Our target is a PadR-family transcription regulator from Actinomycetes, with this sequence: MAANANGPKGTPQTVAVLRALLDSSTGEMYGTEICAAAGLASGTIHPILARLEGLGWLDSRWEDINPQERGRPRRRYYSLSTQGAESARVLVEQADERRARLQAMRPGLAGGAI

We start from an 85-residue minibinder: MKKKLSNKERAKKLKEMFEKIKKEYFGGGDGNPYVKKYKKIKKEMVEYAKTHSAEEVFKKLDKKLNKAIPDSFSMLTEMYKVLNQ

This is the structural model for those sequences.
């Protein structure tokens, strides 16, 4: 399968990052926004972003500000590339199917809604 | 014996990345109020890198930059790439 040959692993952390980007209302996010949406610490996300960007799944841009006037560094914003969005949907879907399969195997443990 | 990137060589690459980030994130000049803290961290961390692993260096960088410099996330991602290449 093409997605398994060259894609990142569908670890829960990677899926959370991709889901956050897929759900983004503006289409792009600064790293701390990704951390908040994914429920992950900033230290966990750096390897994930570096890998996804290296695979061509992410595009990024620098904020258009003058750092000296604003008194802070420029932020880098991330978005899914066209390839990345298509691939991310597949990877997230596979993870959701795997999760659903596991819940079906253990309905009393996973599905108890009391 | 095959040559591998030593801690000293990694420290040099980290130093070069600190200089590149200074240009990209602070605009190259010294007018940004956080440049002094940034330069101090560079000196400390380049020295630390000569005797510590990439993992140890990044953990300390993450802590120091997040504490001292607002919006440090993006520069930490770039430093992660350098330390793990």
């Amino acid at each position: 399968m093409a997605a398994n040959a060259n894609g990142p692993k569908g670890t829960p952390q990677t899926v959370a990052v991709l889901r956050a980007l897929l759900d983004s209302s503006t289409g792009e996010m600064y790293g701390t926004e990704i951390c908040a949406a994914a429920g992950l610490a900033s230290g966990t996300i750096h390897p994930i972003l570096a890998r996804l960007e290296g695979l061509g799944w992410l595009d990024s841009r620098w904020e258009d500000i003058n750092p000296q006037e604003r008194g802070r560094p420029r932020r880098r914003y991330y978005s899914l590339s066209t390839q990345g969005a298509e691939s991310a949907r597949v990877l997230v879907e596979q993870a959701d199917e795997r999760r659903a399969r596991l819940q079906a195997m253990r309905p009393g443990l996973a599905g108890g809604a009391i | 014996m095959k040559k591998k990137l030593s801690n000293k060589e990694r420290a040099k690459k980290l130093k070069e990345m600190f200089e590149k980030i200074k240009k990209e994130y602070f605009g190259g000049g010294d007018g940004n109020p956080y440049v002094k803290k940034y330069k101090k961290i560079k000196k400390e961390m380049v020295e630390y890198a000569k005797t510590h692993s990439a993992e140890e260096v990044f953990k300390k960088l993450d802590k120091k930059l997040n504490k001292a410099i607002p919006d440090s996330f993006s520069m930490l991602t770039e430093m992660y790439k350098v330390l793990n290449q």

The site has two neighboring parts. The binder's fourth helix lies against a helical surface carrying the target's His46, Ala50 and Glu53, while its first helix and loops meet the target's Trp62 and an arginine-rich loop around Pro73. All the structures are computed, and the effects on binding are estimates that no experiment has tested.

We begin with F58Y, in the binder's third helix, and predicted affinity falls. Phe58 rests against the target's His46. Tyrosine adds only a hydroxyl, which may be hard to accommodate there, but this design cannot be placed reliably on the target, so the cause is uncertain.

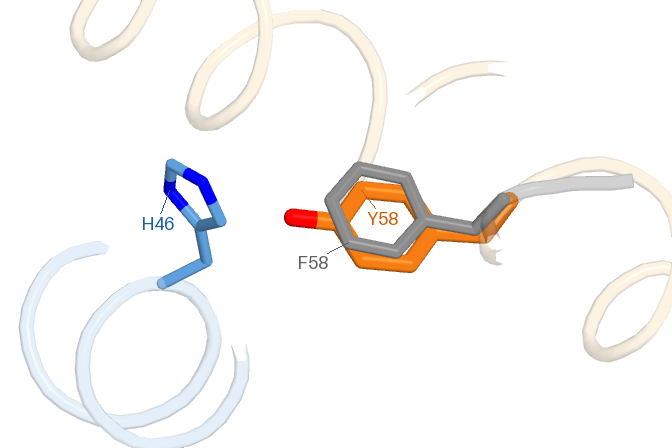
F58Y beside the target's His46, with the old side chain gray, the new one orange and target residues blue. Throughout, dashed lines are the polar contacts of just the one model drawn; the text follows the consensus of the predictions, so the two can differ.

With Y34E+F58L, predicted affinity stays about the same. In the binder's second helix, Tyr34 only grazes the target's Gly71, and glutamate finds no lasting partner. Leu58 gives up the contact with the target's His46, suggesting that a ring at 58 is dispensable, at least in this pairing.

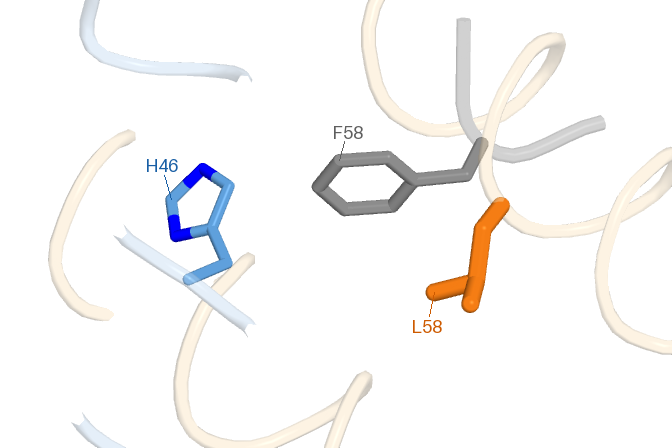
F58L beside the target's His46.

G29P+N32S, both in a binder loop, also leaves predicted affinity roughly level. The binder loses Gly29's light touch on the target's Gln68 and Asn32's hydrogen bond to the target backbone at Pro67. Apparently neither is essential at this stage.

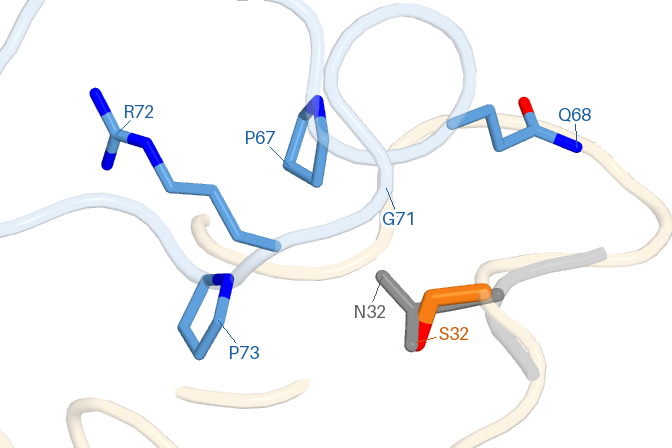
N32S with the target's Pro67, Gln68, Gly71, Arg72 and Pro73.

Next is K23M+D71P, and predicted affinity hardly moves. The first helix loses a glancing contact between Lys23 and the target's Arg74. The binder's loop residue Asp71 forms salt bridges with the target's Arg72 and Arg75, whereas proline leans on its Pro73. New packing may offset the lost charge pairs. We keep the starting design.

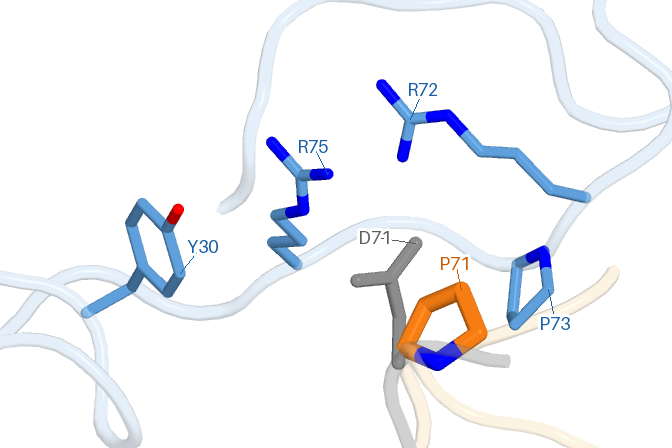
D71P with the target's Tyr30, Arg72, Pro73 and Arg75.

With F73Q, in the fourth helix, predicted affinity rises sharply. The binder's Phe73 touches a broad patch of the target, including Thr32, Cys35, Ile45 and Leu49. Glutamine covers less, but hydrogen-bonds to the target's His46 through both side chain and backbone. A well-placed polar group seems to suit this partly polar patch better than a bulky ring. This becomes the best design so far.

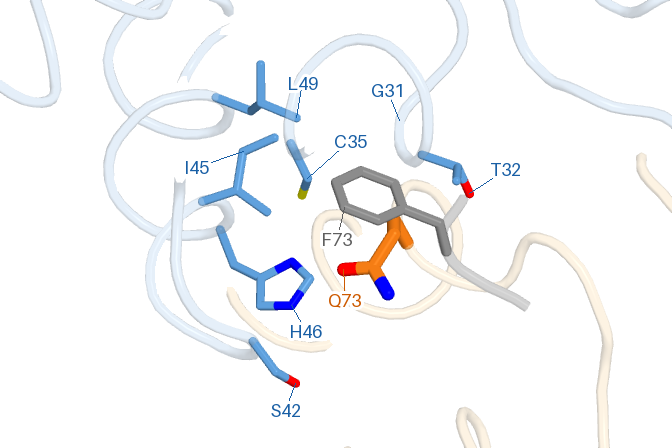
F73Q among the target's Gly31, Thr32, Cys35, Ser42, Ile45, His46 and Leu49.

On that background, K81W makes predicted affinity fall. Lys81, late in the fourth helix, lies against the target's Ala50 and forms a salt bridge with its Glu53. Tryptophan keeps only the Ala50 contact, so the missing charge pair is the likely cost.

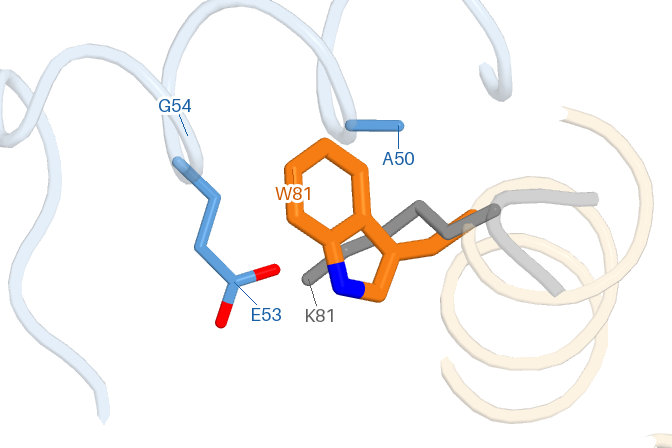
K81W with the target's Ala50, Glu53 and Gly54.

F26W+G29A brings a steep fall in predicted affinity. At position 26, in the first helix, either ring meets the target's Pro73, but with tryptophan the binder's backbone no longer hydrogen-bonds to the target's Gln68. Ala29 now presses on that glutamine. Added bulk may displace this corner, though we cannot say which mutation is responsible.

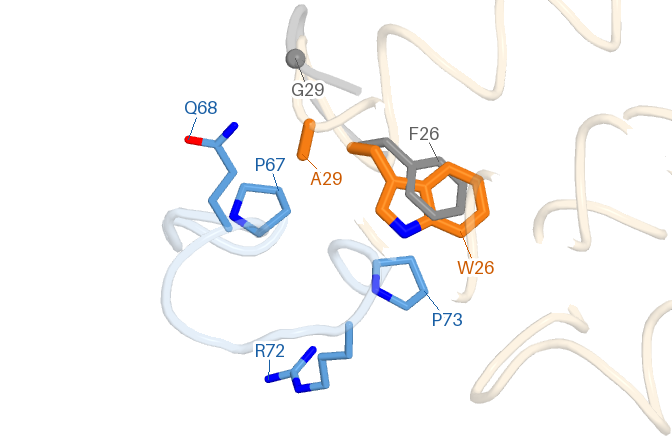
F26W+G29A with the target's Pro67, Gln68, Arg72 and Pro73.

Now take D62H, in the third helix: predicted affinity rises. The binder's Asp62 hydrogen-bonds to the target's His46. Histidine instead settles against the target's Ser42 and Gly43, hydrogen-bonding to the serine and to the glycine backbone. Glycine leaves its backbone accessible, which plausibly suits a flat, polar ring. We carry D62H forward with F73Q.

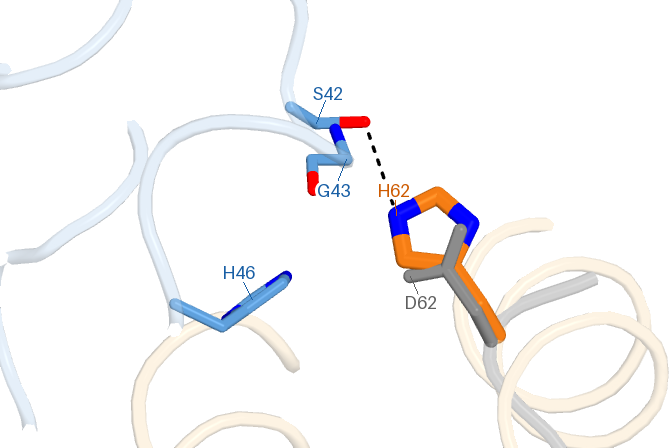
D62H with the target's Ser42, Gly43 and His46.

After T77H, predicted affinity falls a long way. Thr77, in the fourth helix, hydrogen-bonds to the target's His46 and nestles against its Leu49 and Ala50. Histidine keeps that packing but bonds to the target's Glu53 instead, and the binder's Gln73 and Leu76 also lose contacts with His46. The larger side chain probably disturbs that whole network.

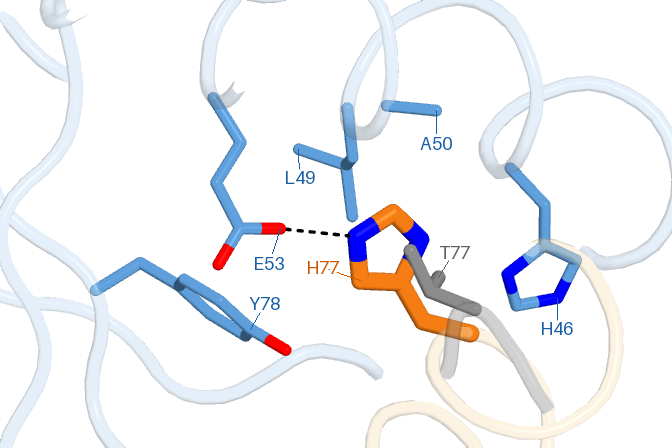
T77H with the target's His46, Leu49, Ala50, Glu53 and Tyr78.

E24M, in the first helix, leaves predicted affinity essentially unchanged. Both side chains lie against the target's Trp62, and the hydrogen bond to its Arg74 survives, since it comes from the binder's backbone. Charge seems to matter little here. Glu24 stays.

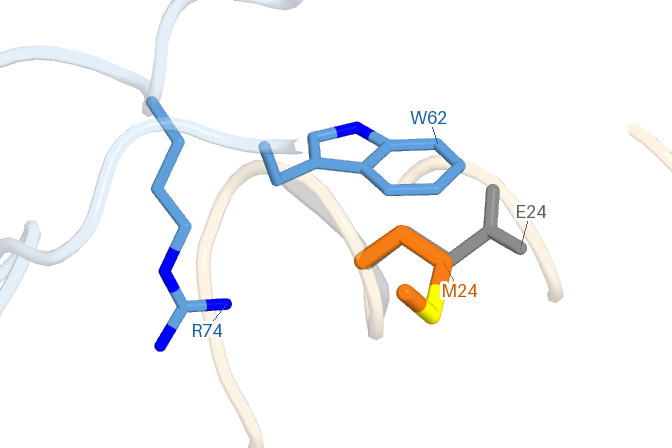
E24M with the target's Trp62 and Arg74.

For Q73M+K81L, predicted affinity falls. The binder's Met73 still touches the target's Gly31 and Ser42, but loses glutamine's hydrogen bonds to its His46. Leu81 reaches the target's Ala50 but cannot form the salt bridge with its Glu53. Both mutations replace a polar partner with a greasy one, and either could explain the result.

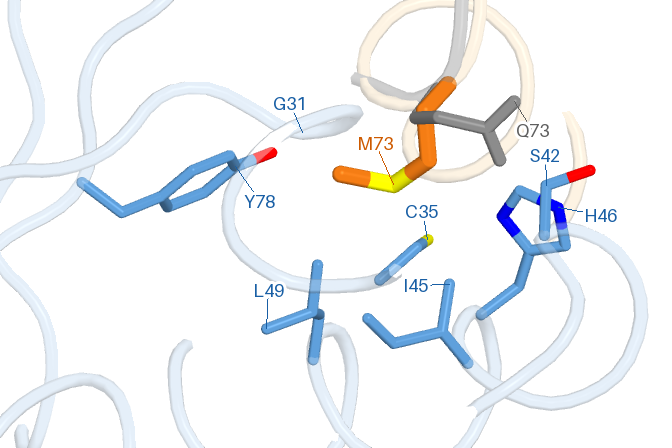
Q73M among target residues including Gly31, Ser42 and His46.

With F26Y+H62F, predicted affinity falls heavily. The binder's Phe62 touches the target's Gly43 and His46, but its ring cannot make histidine's hydrogen bonds. Tyr26, like tryptophan earlier, stays on the target's Pro73 while losing the backbone bond to its Gln68. Both losses may matter, and this design cannot separate them.

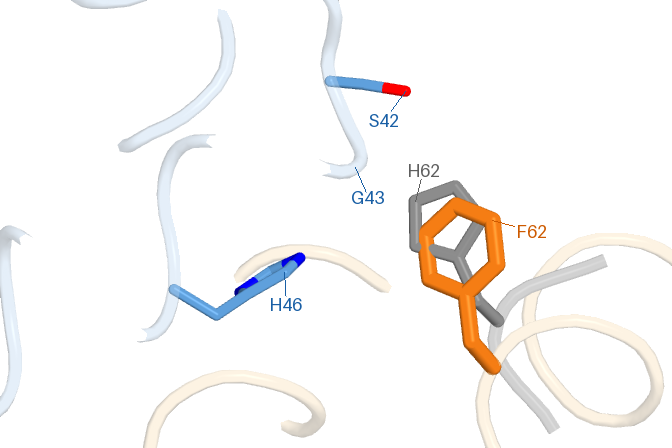
H62F with the target's Ser42, Gly43 and His46.

I21A+E78D gives a rise in predicted affinity. Position 21, in the first helix, has no stable target contact before or after. In the fourth helix, the shorter Asp78 preserves the salt bridge with the target's Arg76, although it sits near the like charge of the target's Glu53. Those contacts do not explain the gain. The binder's Tyr25 and Tyr34 now reach the target's Pro73, so a subtle repositioning may help. Both mutations join the best design so far.

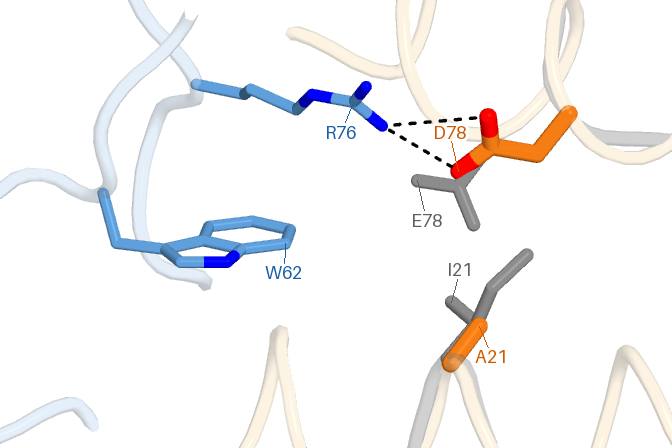
I21A+E78D with the target's Trp62 and Arg76.

Further along the fourth helix, Y80V makes predicted affinity fall sharply. Tyr80 spreads across the target's His46, Pro47 and Ala50, whereas valine scarcely reaches that surface. Losing the broad ring is the likely cause, and valine's weaker preference for helices could add to it.

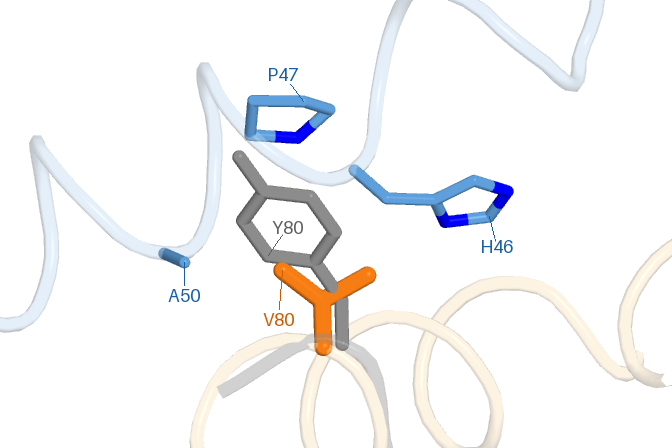
Y80V with the target's His46, Pro47 and Ala50.

With Y25L+N32D, we see a large fall in predicted affinity. In the first helix, Leu25 retains tyrosine's contacts with the target's Trp62, Pro73 and Arg74. Asp32 lacks asparagine's donor group and loses the hydrogen bonds to the target backbone at Pro67 and Arg72, while the binder's Pro33 and Tyr34 lose their hold on that loop. This suggests a cost at 32, but serine was tolerated there in an earlier pair, so the new charge or the smaller Leu25 may be what matters.

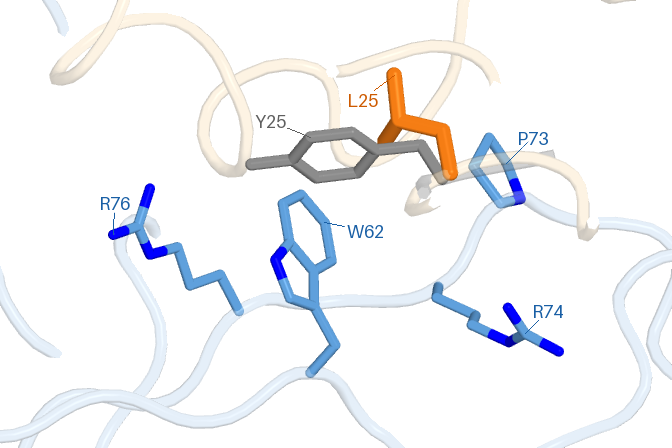
Y25L with the target's Trp62, Pro73, Arg74 and Arg76.

When we make K81G, predicted affinity falls. Glycine gives up both the packing against the target's Ala50 and the salt bridge with its Glu53, and may also loosen the helix. Every replacement tried at 81 loses that bridge, which makes it the simplest shared explanation.

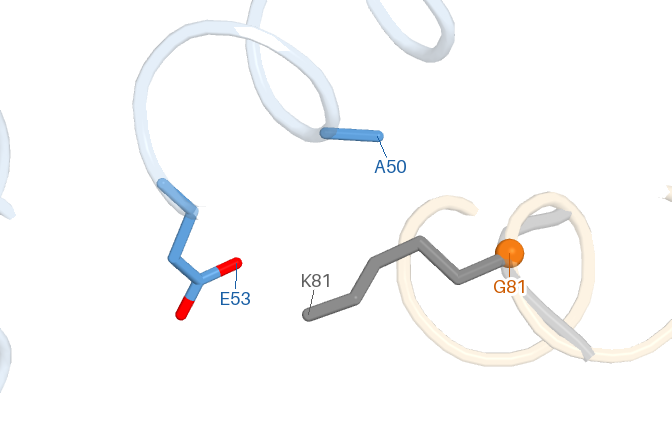
K81G with the target's Ala50 and Glu53.

The best design overall carries I21A+D62H+F73Q+E78D, with a confidently modeled interface and predicted affinity far above the start: MKKKLSNKERAKKLKEMFEKAKKEYFGGGDGNPYVKKYKKIKKEMVEYAKTHSAEEVFKKLHKKLNKAIPDSQSMLTDMYKVLNQ

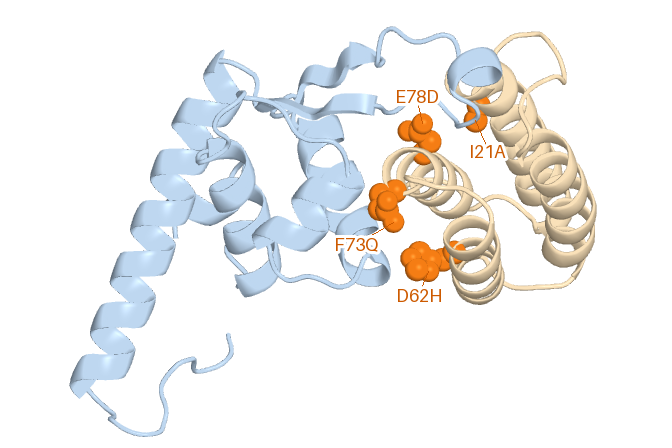
The final complex, with the target pale blue, the binder pale orange and side chains that differ from the start as orange spheres.

So what does this target want? Around its Ser42, Gly43 and His46, the predictions favor a binder with hydrogen-bonding side chains that fit: glutamine at 73, histidine at 62 and a compact threonine at 77. Beside these, they favor a broad aromatic ring at 80 and a positive charge at 81, facing the target's Glu53. The binder's Asp78 pairs with the target's Arg76, though its benefit is seen only together with Ala21.

Against the target's Trp62 and Pro73 loop, the predictions favor keeping the binder's Tyr25, Phe26 and Asn32, on evidence from paired mutations, while position 24 accepts methionine as readily as glutamate. They argue against tyrosine at 58, a bulky histidine at 77, a small side chain at 80, and trading the polar contacts at 73 or 81 for hydrophobic bulk.